Substitutions in a nanobody designed against methionine--tRNA ligase

Target, methionine--tRNA ligase: MDNIGFEDFAKMDLRVAEVKECEDVPGADKLYRLTIDVGEERTIVAGIKQHYTREELIGKRIAVVVNLEPRKLRGIMSHGMLLAASNEDKSSVVLLTLDKDIPNGSKIS

Starting nanobody, numbered sequentially along the chain: DVQLVESGGGLVQAGGSLRLSCAASGFTFSSEDLYWGRQAPGKGREWVSGINYDGSDTAYASSVKGRFTISRDNAKNTLYLQMNNLKPEDTALYYCAKDEIDYPIIGEYWGQGTQVTVSS

Here is the predicted structure of the unmutated complex.
């Protein structure tokens, strides 16, 4: 695995987001449609339904890459991707969150 | 190896019907949510219909609702799309697909597709 230059890392726009809404995706048991506040509202699709309940997610502060090209997933336009830690077999998937409070939309680096 | 093999496409007159099949192998079919997508010439892929692992939850794009029916037979590892009242705008390469979740990345695996051509 080769090192990357700082300029490659700097291309990513990572932000603090808060989960405001969490909806099932019809016909898909592993996906949520999340409405997040990242200093503005946006929709992302996340494959964490097997690891988190709706109740655990609402209000949760998470890390999101906000400058990925949008992807249409099952007819839903997804505008970013949340970050998580996981073990090799994905039996444990744990979201990154904040140790202390800071406004939604704050830059992560 | 995951394989999704579509069949049942063809040339049909407007107002006609076709039934598409998707034979699946290389994974536990009864554990996976599946969907149909389509791609018309010169267009991006369009999600058409989805079905969860046991068939208890289905969803349809507005352009096909009431005309298309998705179903699955978990004993035969086969996904179906019944297409009725076909229109020229339904002309596309139709493919079946499943999500490939490698958290946090949501990927997709899809077959090669089967061509549906609806003549006016």
């Amino acid at each position: 695995m080769d090192n990357i230059g700082f300029e490659d890392f700097a291309k990513m726009d990572l932000r603090v987001a808060e989960v405001k809404e969490c909806e099932d995706v019809p016909g898909a048991d592993k996906l949520y449609r999340l409405t997040i506040d990242v200093g503005e509202e946006r929709t992302i699709v996340a494959g964490i339904k097997q690891h988190y309940t709706r109740e655990e997610l609402i209000g949760k502060r998470i890390a999101v890459v906000v400058n990925l090209e949008p992807r249409k997933l099952r007819g839903i336009m997804s505008h970013g991707m949340l970050l998580a830690a996981s073990n090799e077999d994905k039996s444990s998937v744990v979201l990154l969150t904040l140790d202390k409070d800071i406004p939604n939309g704050s830059k992560i680096s | 190896d995951v394989q999704l093999v579509e069949s049942g496409g063809g040339l049909v007159q407007a107002g006609g019907s076709l039934r598409l099949s998707c034979a699946a192998s290389g994974f536990t079919f009864s554990s996976e949510d599946l969907y149909w997508g389509r791609q018309a010439p010169g267009k991006g892929r369009e999600w058409v219909s989805g079905i969860n692992y046991d068939g208890s939850d289905t969803a349809y794009a507005s352009s096909v609702k009431g005309r298309f029916t998705i179903s699955r037979d978990n004993a035969k590892n086969t996904l179906y799309l019944q297409m009725n009242n076909l229109k020229p705008e339904d002309t596309a390469l139709y493919y079946c697909a499943k999500d490939e979740i490698d958290y946090p990345i949501i990927g997709e695996y899809w077959g090669q597709g089967t061509q549906v051509t609806v003549s006016s």

All structures, and the effect of every substitution, are inferred from computational predictions rather than measured.

Step 1. p.Asp57Leu with p.Ile106Phe: predicted to be strongly unfavorable relative to the parent (the best design so far, here the starting nanobody). In the parent, CDR2 Asp57 hydrogen-bonds to the backbone of target Gly27, and CDR3 Ile106 sits against target Leu31, Val45, Ala46 and Leu73. The variant cannot be placed reliably on the target. Leucine's lack of a polar group or phenylalanine's bulk could be responsible, but the two effects cannot be separated. Neither substitution is kept.

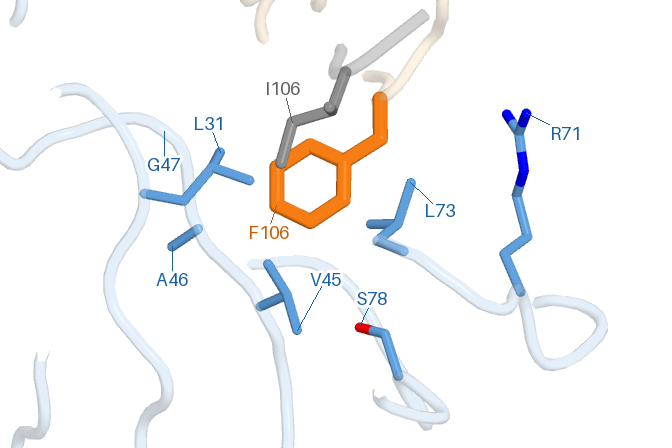
The p.Ile106Phe site, with the old side chain in gray, the new one in orange, and target residues including Leu31, Val45, Ala46 and Leu73 in blue. The close-ups each come from a single predicted structure, whose polar contacts are dashed; the text follows the consensus of the predictions, so the two can differ.

Step 2. Following p.Ala59Trp, the nanobody is predicted to bind far less tightly. The methyl group of CDR2 Ala59 rests on target Pro26, whereas the tryptophan variant has no dependable binding mode. A close contact made by so small a residue probably leaves no room for an indole ring. Ala59 stays.

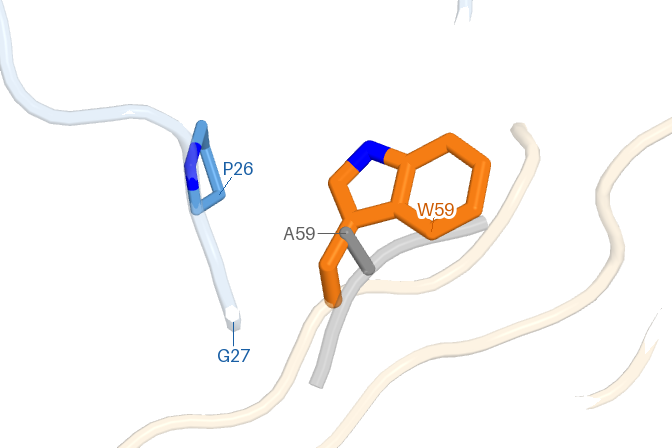
Substitution p.Ala59Trp beside target Pro26 and Gly27.

Step 3. p.Tyr103His: a probable impairment of predicted binding, and a large one. CDR3 Tyr103 lies against target Gly47, Ile48, Leu82, Ala84 and Val93, and its backbone hydrogen-bonds to target Lys90. With histidine, the arrangement of the complex becomes uncertain. The more polar imidazole may be poorly suited to this mostly nonpolar surface. The parent is unchanged.

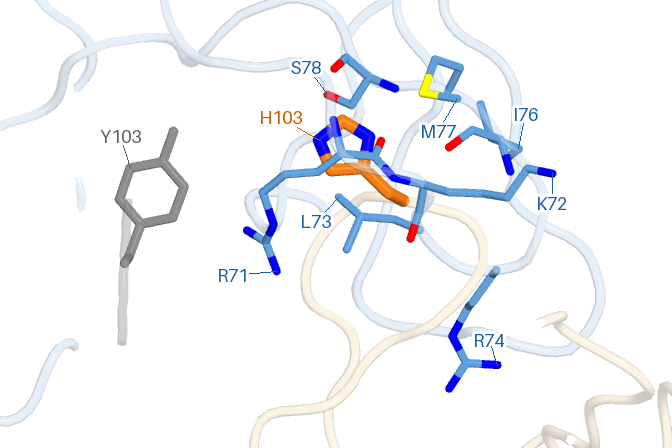
The p.Tyr103His variant superimposed on the parent's pose, with target residues including Arg71, Lys72, Leu73 and Arg74.

Step 4. With p.Asp57Pro, the modelled hold on the target loosens sharply. Binder Asp57 both touches target Gly27 and hydrogen-bonds to its backbone, while the variant yields no credible complex. Proline has no polar side chain to keep that bond and may also distort CDR2. It is not retained.

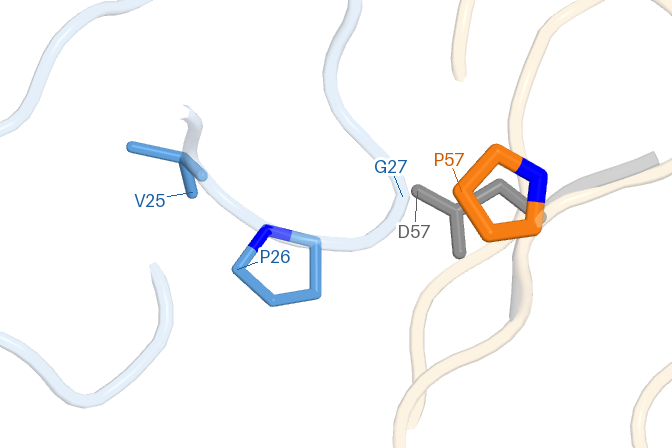
The p.Asp57Pro variant superimposed on the parent's pose, with target Val25, Pro26 and Gly27.

Step 5. With p.Tyr103Gly installed, the nanobody is expected to prove a superior binder. The broad packing of the tyrosine gives way to glancing contact with target Gly47 and Val93, and binder Asp33 gains a hydrogen bond to the backbone of target Lys30. Lost packing does not explain an improvement. Possibly glycine, with no ring of either kind to accommodate, lets CDR3 and the neighboring loops settle more comfortably. This variant becomes the parent.

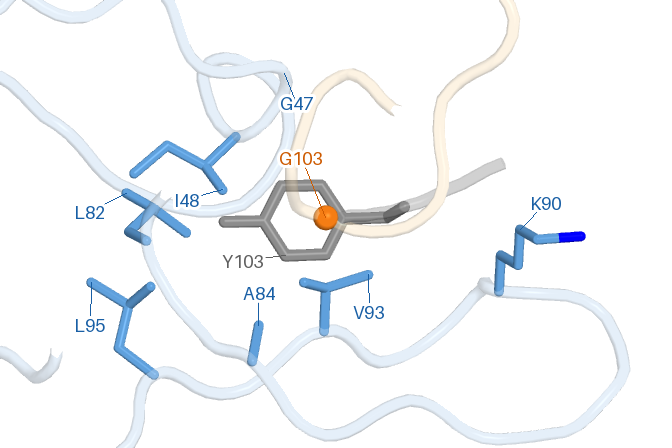
Substitution p.Tyr103Gly among target residues including Gly47, Ile48, Leu82, Ala84 and Val93.

Step 6. p.Tyr53Lys: predicted to be favorable. In CDR2, Tyr53 only leans on target Asp29, whereas Lys53 forms a salt bridge with it. A positive amine plausibly complements this carboxylate better than an aromatic ring does, especially with the acidic binder residue Asp33 nearby. Lys53 is carried forward alongside Gly103.

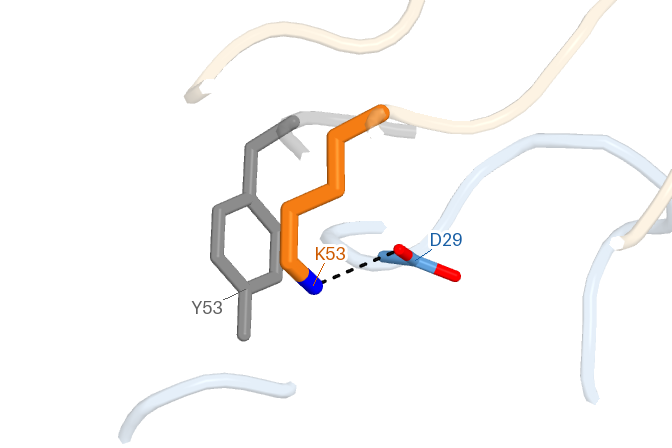
Substitution p.Tyr53Lys beside target Asp29.

Step 7. Following p.Gly50Asp, the nanobody is predicted to bind much less tightly. CDR2 Gly50 only grazes target Gly27 and Arg74. Although an aspartate could in principle pair with that arginine, no well-defined complex results, which suggests too little space for a charged side chain. Gly50 stays.

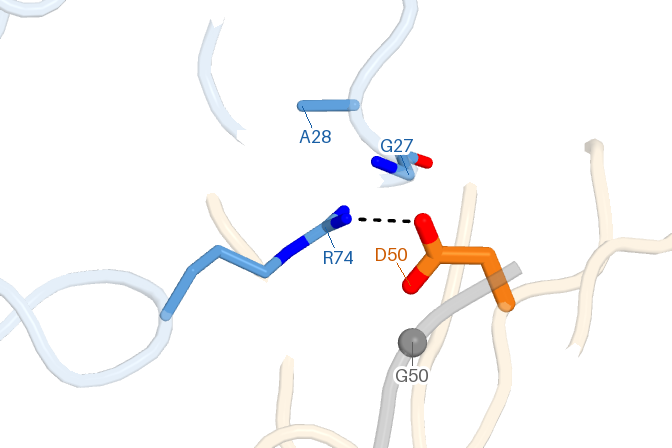
Substitution p.Gly50Asp with target Gly27, Ala28 and Arg74.

Step 8. p.Pro104Gly: probably no net change in predicted binding. CDR3 Pro104 packs against target Leu82 and Ala84, while glycine merely brushes these residues and target Met81. Binder Asp102 gains packing with target Lys90, but binder Asn52 and Ile106 lose theirs with target Gly27 and Gly47, respectively. The proline ring appears dispensable in this background, but with no advantage to removing it, the parent stands.

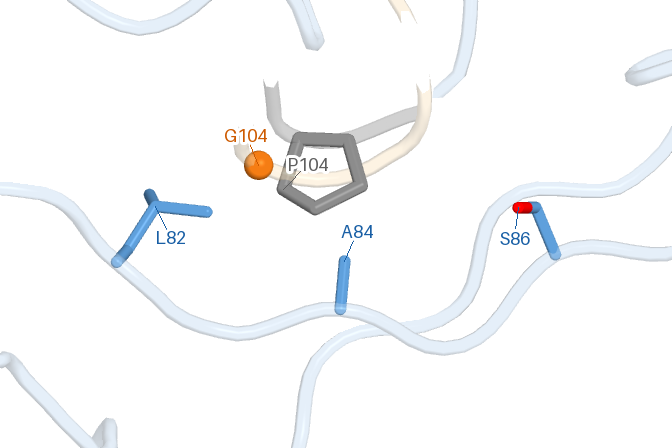
Substitution p.Pro104Gly with target Leu82, Ala84 and Ser86.

Step 9. With p.Asp33His, the computed hold on the target loosens. Histidine at this CDR1 position keeps the hydrogen bonds to the backbone of target Asp29 and Lys30 and removes a negative charge from beside Asp29. Binder Tyr35 also gains a hydrogen bond to target Arg74. However, binder Lys53 trades its salt bridge with target Asp29 for packing and a backbone hydrogen bond, and binder Asp57 no longer packs against target Gly27. The bulkier ring may unsettle CDR2 enough to outweigh the relief of charge repulsion. Asp33 is retained.

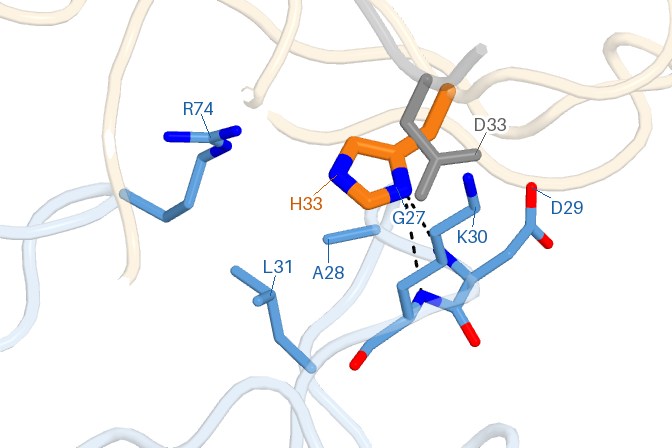
Substitution p.Asp33His with target Gly27 through Leu31 and Arg74.

Step 10. With p.Gly107Ser installed, the nanobody is expected to prove a roughly equivalent binder. Glycine and serine at this CDR3 position both make only marginal contact with target Arg71, so the added hydroxyl seems to find no useful partner. The parent keeps Gly107.

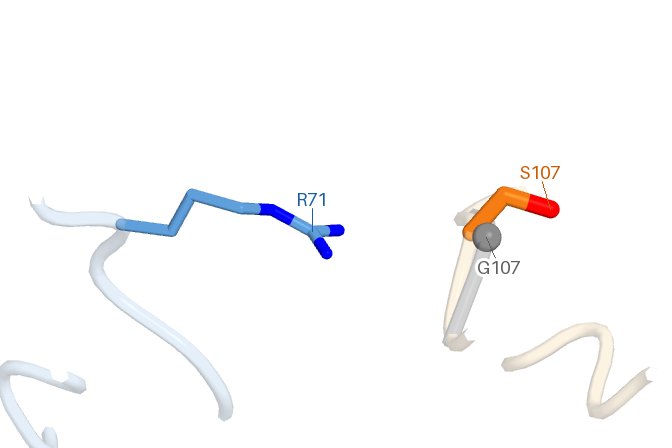
Substitution p.Gly107Ser beside target Arg71.

Step 11. p.Gly103Tyr, a reversion: predicted to be unfavorable. Where glycine hardly meets the target, tyrosine packs against target Ile48, Leu82, Ala84 and Val93, hydrogen-bonds to the backbone of Leu82 and Ala84, and bonds to target Lys90 through its own backbone. Binder Pro104 shifts from target Leu82 and Ala84 to Met81. The result agrees with step 5, now with binder Lys53 present: extra contacts need not improve a design, perhaps because fitting the ring strains the loop. Gly103 stays.

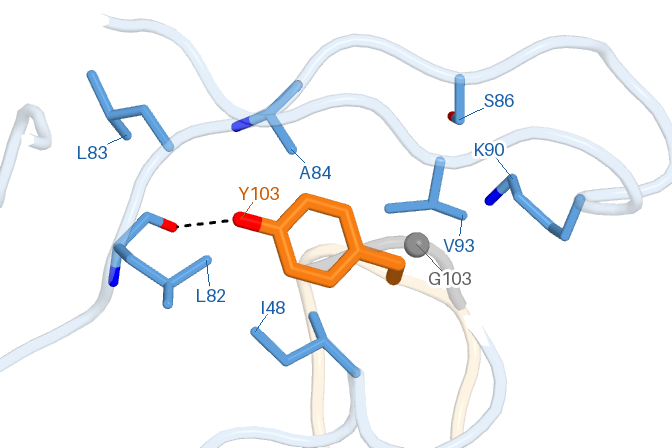
Substitution p.Gly103Tyr among target residues including Ile48, Leu82, Ala84, Lys90 and Val93.

Step 12. Following p.Leu34Glu, the nanobody is predicted to bind about as tightly as the parent. Both residues at this CDR1 position scarcely reach target Arg74, and glutamate forms no salt bridge with it. The side chain probably points away from the interface. The substitution is not kept.

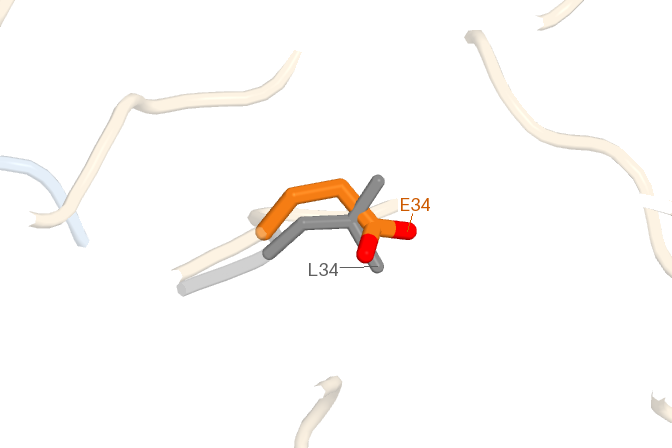
The p.Leu34Glu site, with no target residue near enough to be drawn.

Step 13. p.Lys53Asn: a probable impairment of predicted binding. The salt bridge to target Asp29 is replaced by a faint contact from the shorter, neutral asparagine. Together with step 6, this suggests that positive charge and reach are what make lysine useful here. Lys53 remains.

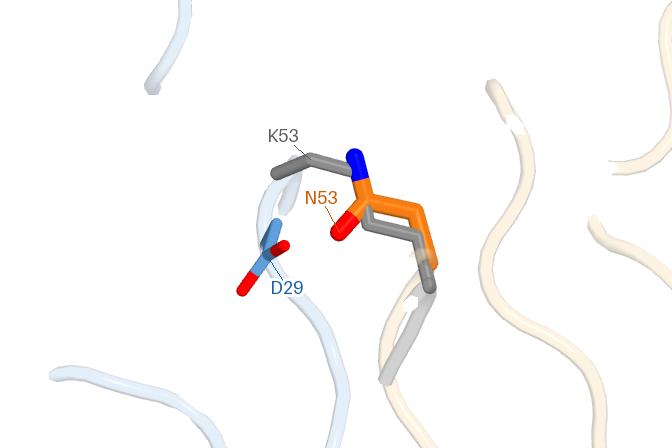
Substitution p.Lys53Asn beside target Asp29.

Step 14. With p.Asp33Ser and p.Ile105Leu, the modelled hold on the target is essentially unchanged. Binder Ser33 still touches target Ala28 and bonds to the backbone of target Asp29, though no longer to that of Lys30, and a hydrogen bond to Asp29 replaces the charge repulsion. Binder Asn52, however, loses its contacts with Asp29, and binder Lys53 again exchanges its salt bridge for packing and a backbone hydrogen bond. In CDR3, Leu105 rests on target Met81 as isoleucine does. Gains and losses may cancel, although neither substitution is tested alone. Neither is carried forward.

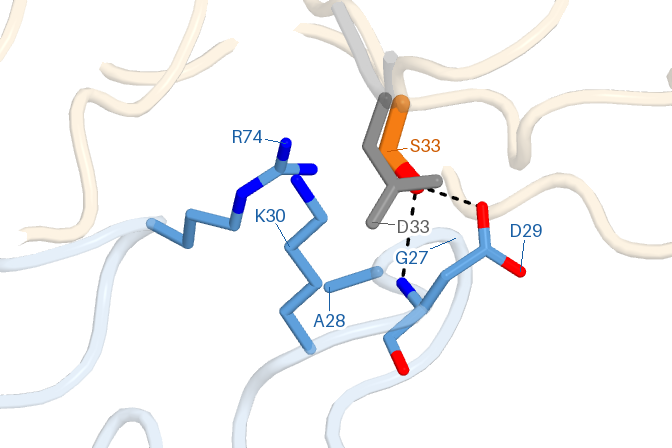
Substitution p.Asp33Ser with target Gly27 through Lys30 and Arg74.

Step 15. With p.Leu34Pro and p.Asp57Thr installed, the nanobody is expected to prove a superior binder. Binder Pro34, like leucine, only skims target Arg74, but its neighbor Asp33 gains a backbone hydrogen bond to that arginine while losing the bond to the backbone of target Lys30. Binder Thr57 no longer packs against target Gly27, yet keeps the contact with target Pro26 and the hydrogen bond to the Gly27 backbone, which leucine and proline side chains cannot make. The gain could come from a reshaped CDR1, a neutral polar residue at position 57, or both. The pair enters the parent.

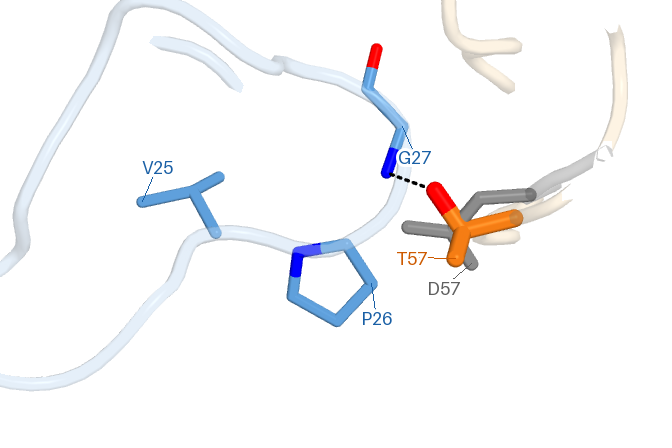
Substitution p.Asp57Thr with target Val25, Pro26 and Gly27.

Step 16. p.Ile101Thr: predicted to be unfavorable. CDR3 Ile101 lies against target Lys30, whereas threonine makes no consistent contact with the target. The larger nonpolar side chain is probably needed to reach the aliphatic part of the lysine. Ile101 is retained.

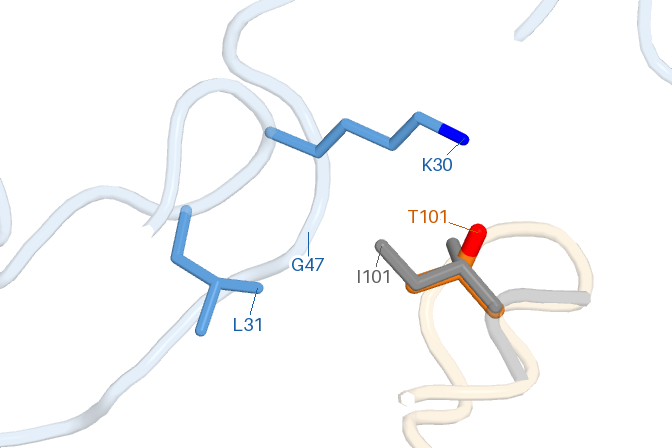
Substitution p.Ile101Thr with target Lys30, Leu31 and Gly47.

The best design of the series is that of step 15. It carries p.Leu34Pro, p.Tyr53Lys, p.Asp57Thr and p.Tyr103Gly, has a confidently modelled interface, and is predicted to bind far better than the starting nanobody.

Final sequence: DVQLVESGGGLVQAGGSLRLSCAASGFTFSSEDPYWGRQAPGKGREWVSGINKDGSTTAYASSVKGRFTISRDNAKNTLYLQMNNLKPEDTALYYCAKDEIDGPIIGEYWGQGTQVTVSS

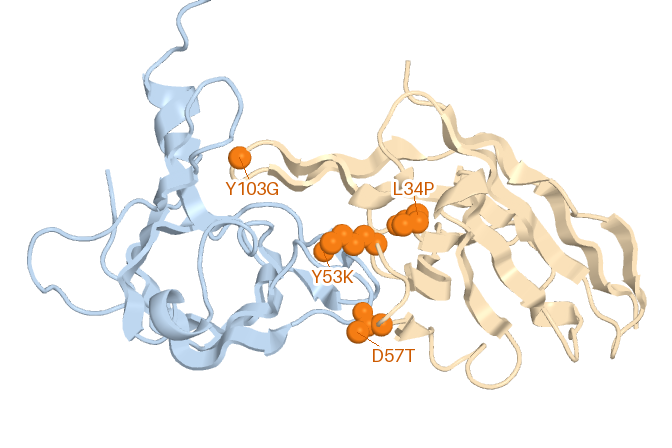
The final complex, with the target in pale blue, the nanobody in pale orange, and side chains that differ from the start as orange spheres.

Along the target loop from Pro26 to Lys30, the predictions favor complementary charge and a close fit. Binder Lys53 pairs with target Asp29, while acidic Glu32 and nonpolar Ile101 of the binder engage target Lys30. Binder Asn52 and a short polar residue at position 57 (threonine, tested only together with Pro34) hydrogen-bond to target Gly27, and the small binder residue Ala59 fits against target Pro26.

Elsewhere in the modelled interface, binder Asp99 and Asp102 form salt bridges with target Arg74 and Lys90, respectively, and binder Tyr35 and Trp47 pack against Arg74, though none of these four is varied. Binder Pro104 and Ile106 cover nonpolar residues on the target's strands, and glycine is preferred to tyrosine or histidine at binder position 103.

The predictions argue against bulk at binder position 59, aspartate at 50, proline at 57, histidine at 33, a neutral residue at 53, a smaller polar residue at 101, and the combination of Leu57 with Phe106.